Our target is a nicotinamide-nucleotide amidohydrolase family protein from Chloroflexota, possibly just one domain of it: MNTTPLLEQYVGERLRVNGMTLALAESCTGGLVAKRLTDVPGSSNYLIGGMVAYDNTVKCQFLGVREETLTEHGAVSETVAQQMARGARVMFGTDLAVSITGIAGPGGGSADKPIGLTFVGLNALTGTWVRRFEFAGSRAEVRQAASDAALQIVLDYLDGNL

Our starting design is a 65-residue minibinder: MDKELKEAKEYFKEKRGINVEPKSKEDEESLKKALKEVKEAKEKGIEFVQVQILPGASVYLYPNR

In silico complex, binder last:
Amino acid sequence: MNTTPLLEQYVGERLRVNGMTLALAESCTGGLVAKRLTDVPGSSNYLIGGMVAYDNTVKCQFLGVREETLTEHGAVSETVAQQMARGARVMFGTDLAVSITGIAGPGGGSADKPIGLTFVGLNALTGTWVRRFEFAGSRAEVRQAASDAALQIVLDYLDGNL
Amino acid sequence: MDKELKEAKEYFKEKRGINVEPKSKEDEESLKKALKEVKEAKEKGIEFVQVQILPGASVYLYPNR
């Protein structure tokens, strides 16, 4: 019998084995990363909490995103992803936090920031990493791909591949 | 400020460390509803919930922790 674990199952096992806790700061994914993780029994051992923050004011108020960063770079940017991830890690007191900020569509894109543009950040005590993507497809496909990337950056951190 | 709103602000601030400052009637209703949802989840034994504390902001939490 050939059984392949879901990505969120593998992430959960790796977090558990490493004794690491995780928090989330989601925007365009709307809670999909948390949903995928909590579908795995026992996820309360490593997933501590998270926030969905669509509005820039919410990002500033709760996640420590600076107003000047939003003015200079916009919400869908490397620097905002960094700030959101750090904010979530501090808010929930975890070892790791992941952030996702992007443009899922069907609207909201521009020449400089096309639909599908997504930044996924990871913050740990030892550093902060951000990945940039331009996902194709429908709003649902972009959100799914962004949630995959959020789960993958956790694995890559734990495997020493960041 | 009505008693339900005060209770909701205190719950999120004191129990969860999240200081919510509603700025409109819609914000206030969202925050009051969020606390009602947490209490209902706790009574039903639901372990994990996502509640909307403001329009545009939701938190994930464990009602029994």

The binder's second strand pairs with the target's backbone at Gly50, Val52 and Tyr54. On one side, binder side chains gather around the target's helical Phe62; on the other, binder loops reach the target's Thr38, Ser44 and Leu47. Every structure and binding effect here comes from computation, with nothing measured. We compare each variant with the template, the best design so far.

We begin with p.Gln50Lys+p.Leu54Ile+p.Val59Ser. Leu54 rests on the target's Phe62, while Gln50 grazes target Gly30, Gly31 and Val52, and Val59 grazes target Gly50 and Met51. The short version: much worse predicted binding. The binder has no reliable placement, and we cannot single out a cause.

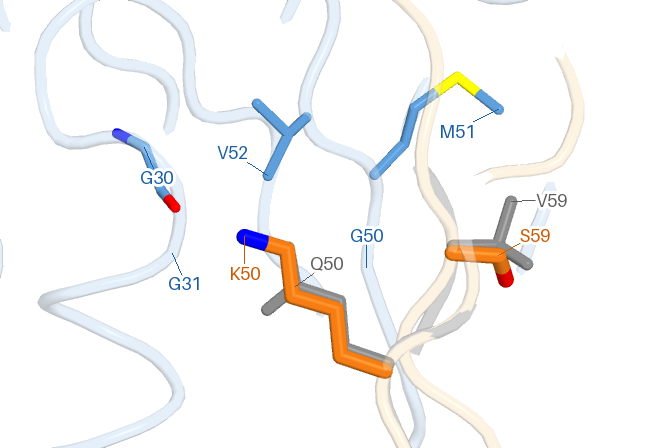
Here are p.Val59Ser and p.Gln50Lys, overlaid on the template's pose near target Gly30, Gly31 and Gly50 to Val52, with old side chains gray, new ones orange and target residues blue. Throughout, dashed lines are the polar contacts of just the one model drawn; the description keeps to bonds found in a majority of the models.

Next, p.Arg16Thr changes a helix residue with no steady target contact. The model expects binding to hold. Threonine brushes target Phe92, and binder Gln50 gains a hydrogen bond to target Gly30's backbone, apparently to little effect.

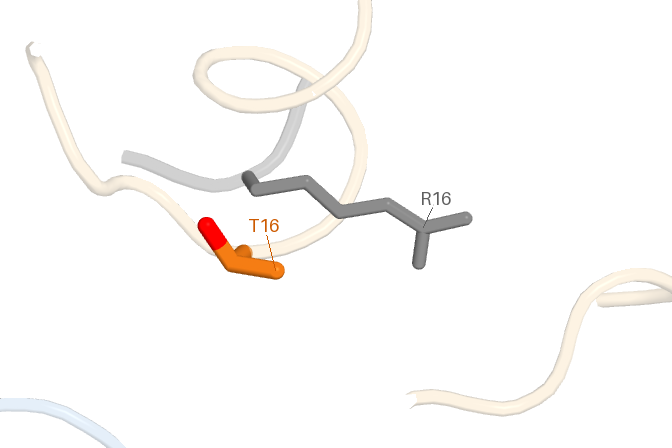
This is p.Arg16Thr, with no target residue near enough to draw.

With p.Ser58Leu we enter the pairing strand, where serine lies against target Val52 and shares a backbone hydrogen bond with it. Here's the takeaway: predicted binding deteriorates. Leucine keeps both interactions, so the contacts don't explain the loss.

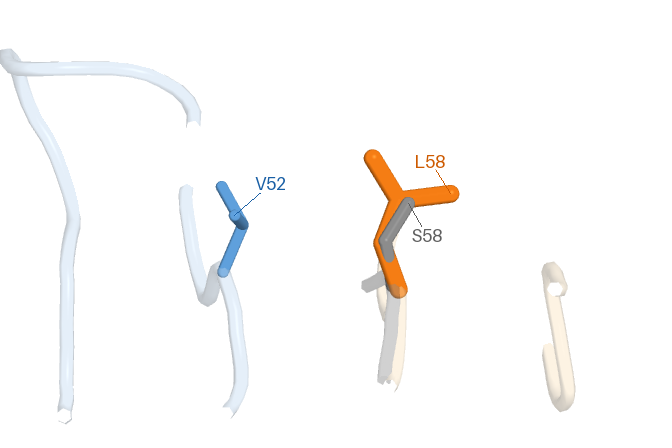
We see p.Ser58Leu beside target Val52.

At the binder's tail, p.Arg65His replaces an arginine that hydrogen-bonds to target Ser44's backbone. In short, predicted binding is about the same. Histidine only skims Ser44, suggesting that the bond contributes little.

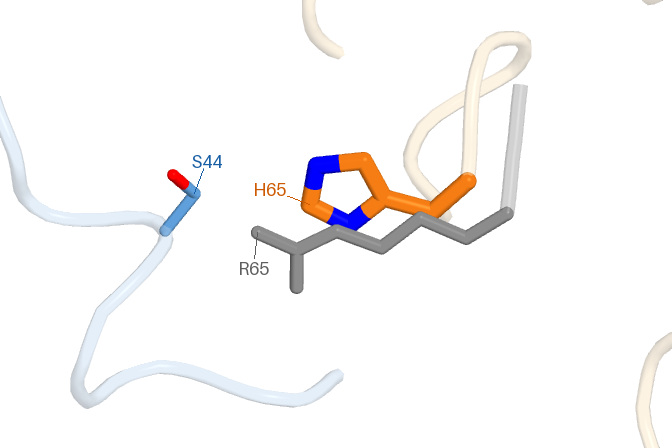
Here p.Arg65His appears with target Ser44.

Now consider p.Ile18Arg+p.Asn19Ile+p.Leu54Trp. Ile18 and Leu54 lean on target Phe62, and Asn19 lightly meets target Gln61 and Phe62. The model expects binding to fall sharply, and it settles on no clear arrangement. Charge or extra bulk beside that aromatic ring could be responsible.

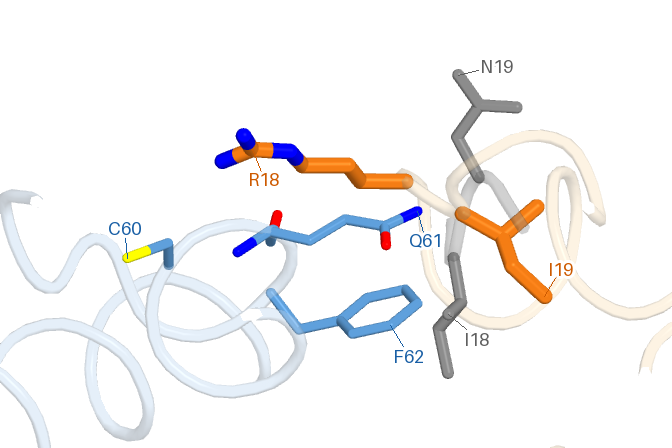
These are p.Ile18Arg and p.Asn19Ile, overlaid on the template's pose near target Cys60, Gln61 and Phe62.

The mutation p.Ser58Trp revisits the serine paired with target Val52. The takeaway is that predicted binding holds steady. Tryptophan keeps the Val52 interactions and adds contact with target Tyr54. Since it is larger than leucine, size alone cannot explain this position.

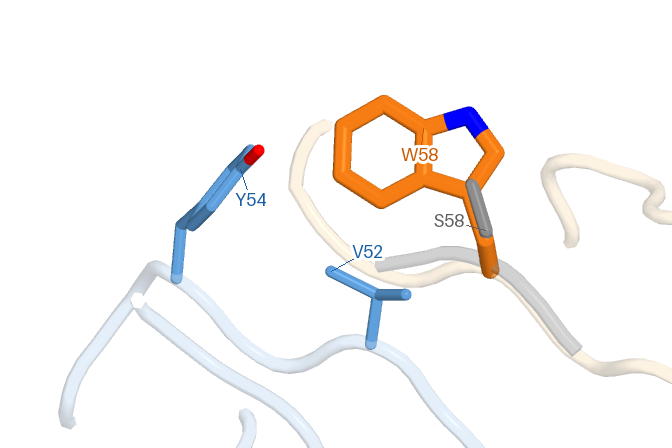
We see p.Ser58Trp with target Val52 and Tyr54.

In the binder's first strand, p.Ile53Tyr replaces another residue nestled against target Phe62. The short version: modelled binding is far worse. No dependable binding geometry emerges. This mutation stands alone, so we can infer that the spot suits a compact, branched hydrocarbon better than a large ring with a hydroxyl.

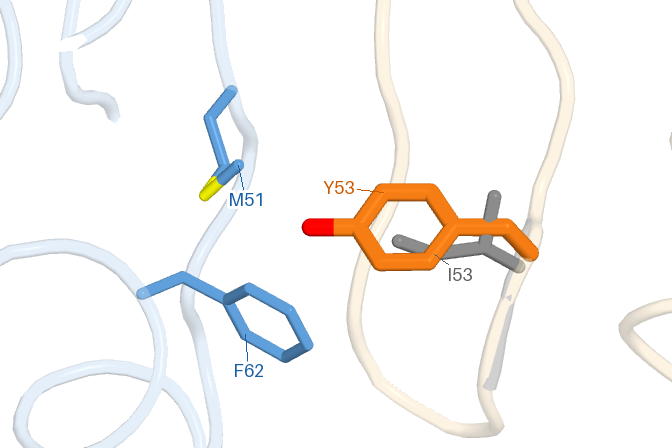
Here p.Ile53Tyr appears beside target Met51 and Phe62.

Then comes p.Pro55Asp, at a loop proline that just reaches the target's Asp55. The model expects binding to stay about level. The new aspartate grazes target Val58 instead, and probably sits too far out to matter.

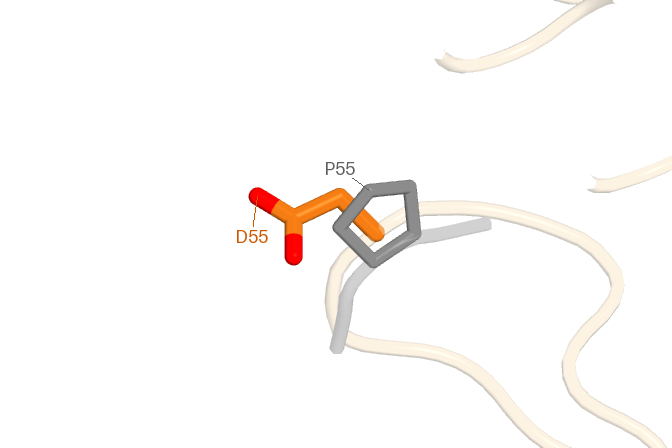
This is p.Pro55Asp, without any target residue in drawing range.

Take p.Glu21Asp+p.Ile53Trp+p.Tyr60Pro. Glu21 skims target Gln61, and Ile53 meets target Phe62. Tyr60 spreads across target Leu24, Glu26, Gly31, Ala34 and Gly50 to Val52, hydrogen-bonding to Glu26 and, backbone to backbone, to Gly50. Our takeaway: predicted binding deteriorates badly, with no trustworthy placement. Proline lacks the backbone NH used in strand pairing, and position 53 again carries a ring, so either might be at fault.

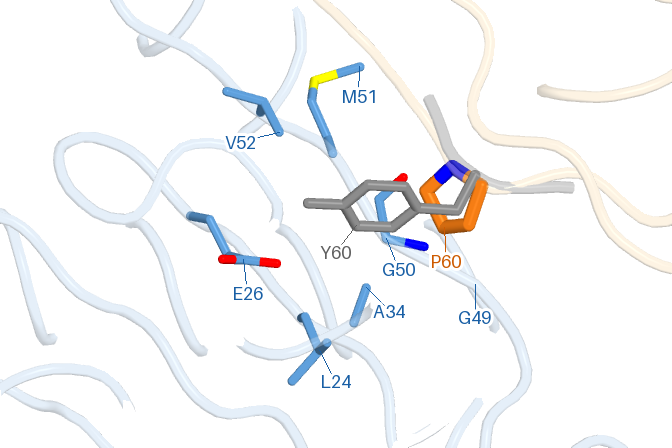
We see p.Tyr60Pro overlaid on the template's pose, near target Leu24, Glu26, Ala34 and Gly49 to Val52.

In p.Val20Ile+p.Glu21Tyr+p.Ser58Met, the original residues respectively rest on target Phe62, graze target Gln61 and pair with target Val52. Briefly, computed binding is much worse. The model cannot place the binder with confidence, leaving no contacts to explain why.

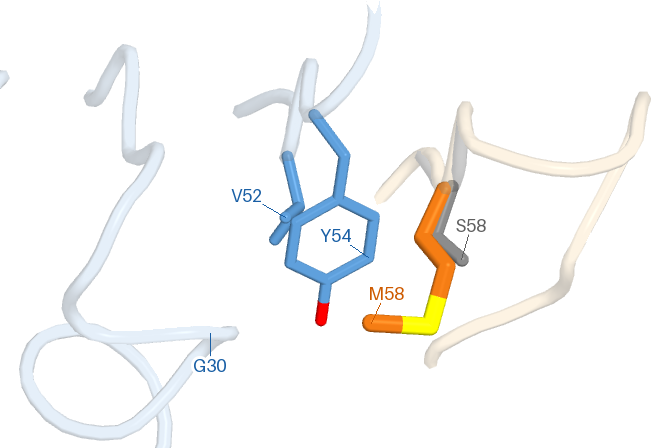
Here is p.Ser58Met with target Gly30, Val52 and Tyr54.

Next is p.Leu54Met, changing the first-strand leucine that lies on target Phe62. The model expects binding to rise. Methionine keeps Phe62 and reaches target Gln61 too. Its flexible, unbranched chain may fit this helix surface especially well; the isoleucine and tryptophan tried earlier lack that shape, though both came with other mutations. This becomes our template.

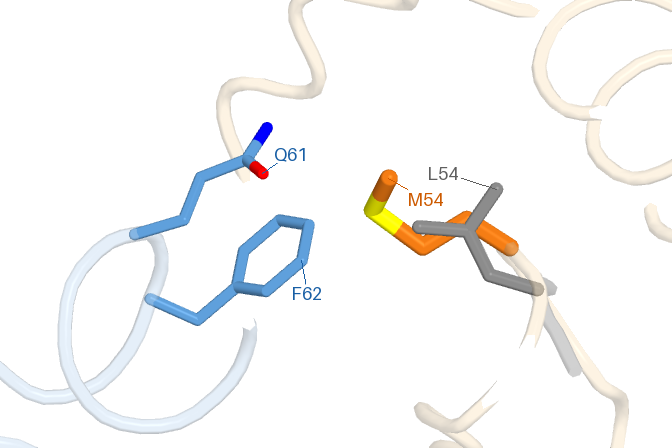
We see p.Leu54Met beside target Gln61 and Phe62.

On that template we try p.Asn19Lys+p.Glu21Lys+p.Tyr60Ile. Asn19 brushes target Phe62, Glu21 brushes target Gln61, and Tyr60 has its broad footprint and hydrogen bonds to target Glu26 and Gly50. Here's the takeaway: predicted binding improves. Lys19 lightly meets Gln61 and Phe62, and Lys21's backbone hydrogen-bonds to Gln61. Ile60 loses the Glu26 bond but touches target Ala34 and Gly50 and keeps the strand pairing. Isoleucine favors strands, which may help, but we cannot divide the credit. All three mutations carry forward.

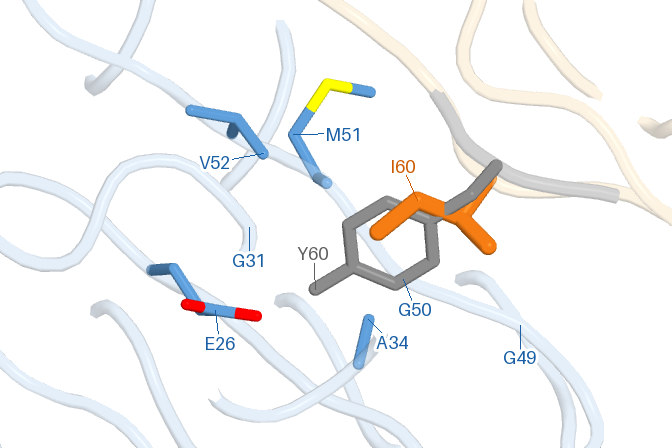
Here p.Tyr60Ile appears among target Glu26, Gly31, Ala34 and Gly49 to Val52.

Now for p.Ile18Leu+p.Glu47Lys+p.Ile53Met. Ile18 sits against target Phe62 and Met91, Glu47 hydrogen-bonds to target Ser44, and Ile53 touches Phe62. The short version: predicted binding is far weaker. Leu18 retains only Met91, Lys47 finds no steady partner, and Met53 contacts target Met51 and Phe62. Binder Tyr62 also slips off target Leu47. Losing the Ser44 bond or loosening the cluster around Phe62 could each contribute.

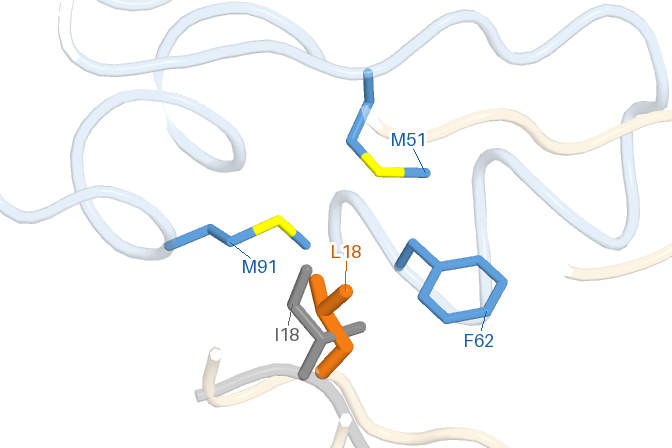
This is p.Ile18Leu with target Met51, Phe62 and Met91.

The mutation p.Tyr62Asn changes a loop tyrosine that covers target Ser44, Leu47 and Ile48 and hydrogen-bonds to Leu47's backbone. The model expects binding to strengthen. Asparagine merely grazes Ser44, but binder Phe48 gains contact with target Ser43, Ser44 and Leu47. Perhaps the smaller residue makes room for that ring to settle. We adopt this as the template.

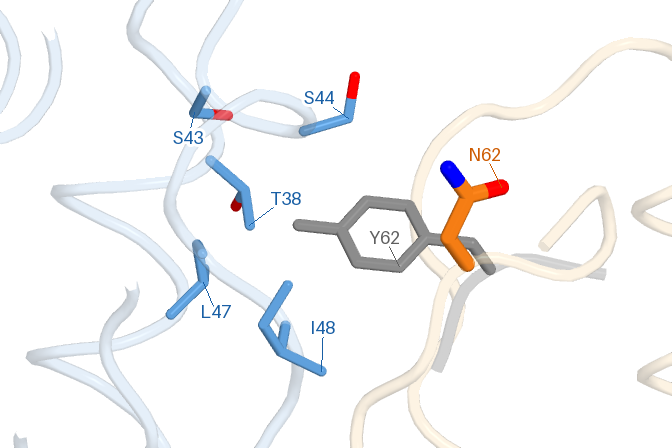
We see p.Tyr62Asn near target Thr38, Ser43, Ser44, Leu47 and Ile48.

With p.Leu5Val we alter a helix residue that has no lasting target contact. The takeaway is that predicted binding holds steady. Valine also stays clear of the target, which probably explains the indifference.

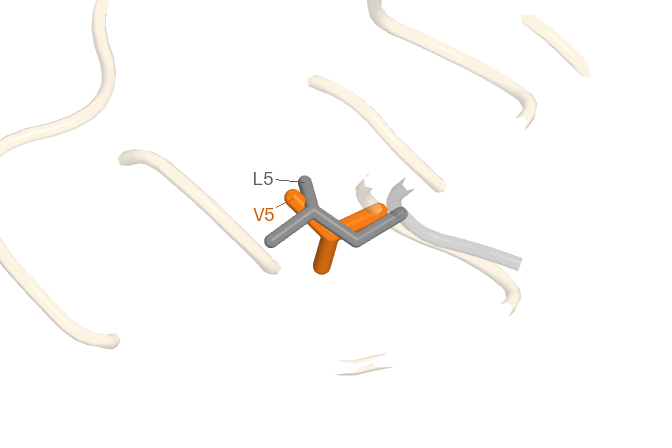
Here is p.Leu5Val, with no target residue close enough to show.

Then p.Phe48Tyr adds a hydroxyl to the ring lying on target Thr38, Ser43, Ser44 and Leu47. In short, modelled binding is worse. Tyrosine keeps those contacts and hydrogen-bonds to the backbones of Ser43, Ser44 and Leu47. Those bonds may not repay the cost of stripping water from the hydroxyl.

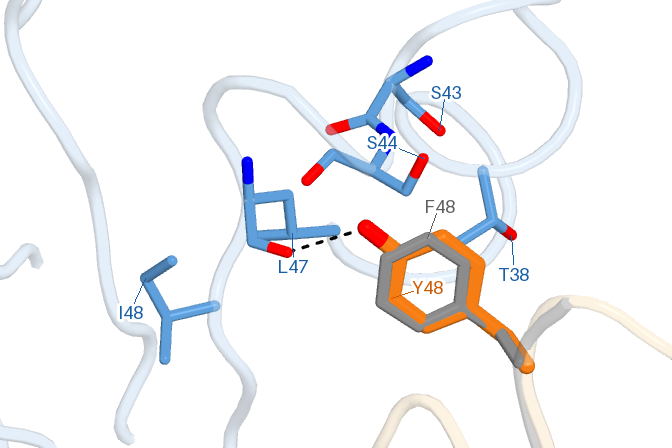
We see p.Phe48Tyr among target Thr38, Ser43, Ser44, Leu47 and Ile48.

Consider p.Ile18Arg+p.Ser58Asn+p.Arg65Gln. Ile18 contacts target Phe62 and Met91, Ser58 pairs with target Val52, and Arg65 bonds to target Ser44's backbone. The model expects binding to fall steeply. Asn58 and Gln65 preserve those hydrogen bonds, and Asn58 also leans on Val52, but Arg18 has no steady contact. Lost hydrophobic contact at position 18 is a plausible cause, though never tested alone.

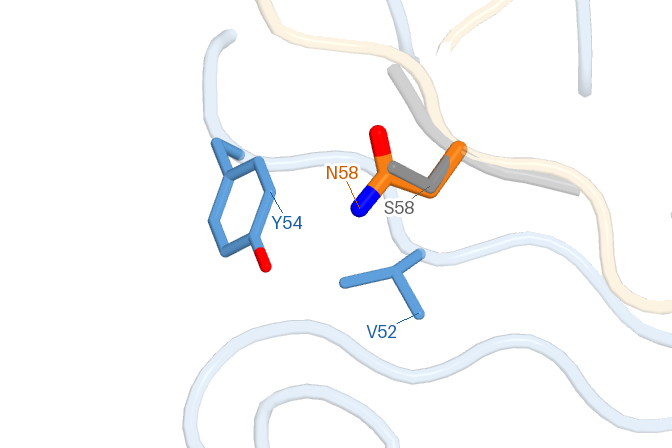
Here p.Ser58Asn appears with target Val52 and Tyr54.

Our best design therefore carries p.Asn19Lys+p.Glu21Lys+p.Leu54Met+p.Tyr60Ile+p.Tyr62Asn. It is predicted to bind far better than the start, with a confidently modelled interface.

Its sequence is: MDKELKEAKEYFKEKRGIKVKPKSKEDEESLKKALKEVKEAKEKGIEFVQVQIMPGASVILNPNR

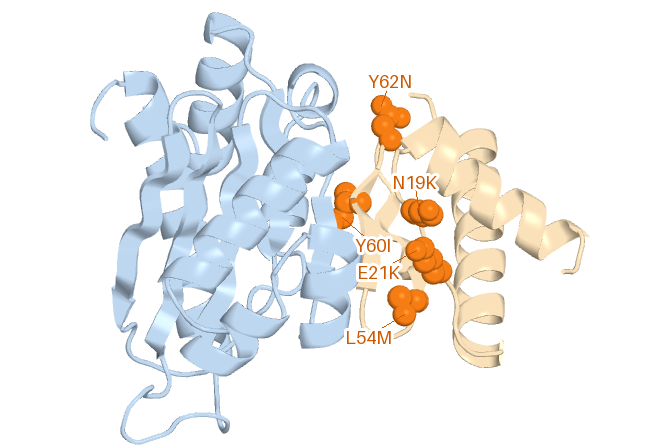
This is the whole final complex, with the target pale blue, the binder pale orange and side chains that differ from the start as orange spheres.

So what does this target want? The predictions favor a hydrophobic cluster around its Phe62, built from binder Ile18, Val20, Ile53, Met54 and Ala57, with Ile18 also reaching target Met91 and Val59 meeting target Phe92. They favor intact backbone pairing from binder Gly56, Ser58 and Ile60 to target Tyr54, Val52 and Gly50. Position 60 can manage without a ring, and position 58 accepts serine or tryptophan better than leucine. Around target Ser44, they favor phenylalanine at binder position 48 and the smaller asparagine at 62, with Glu47 supplying a hydrogen bond.

The predictions argue against tyrosine at binder positions 48 and 53 and, less certainly because they came in combinations, arginine at 18, tryptophan at 53 or 54, and proline at 60. Binder positions 5, 16, 55 and 65 tolerate the individual swaps tried. Above all, extra contacts or hydrogen bonds do not by themselves mean better predicted binding.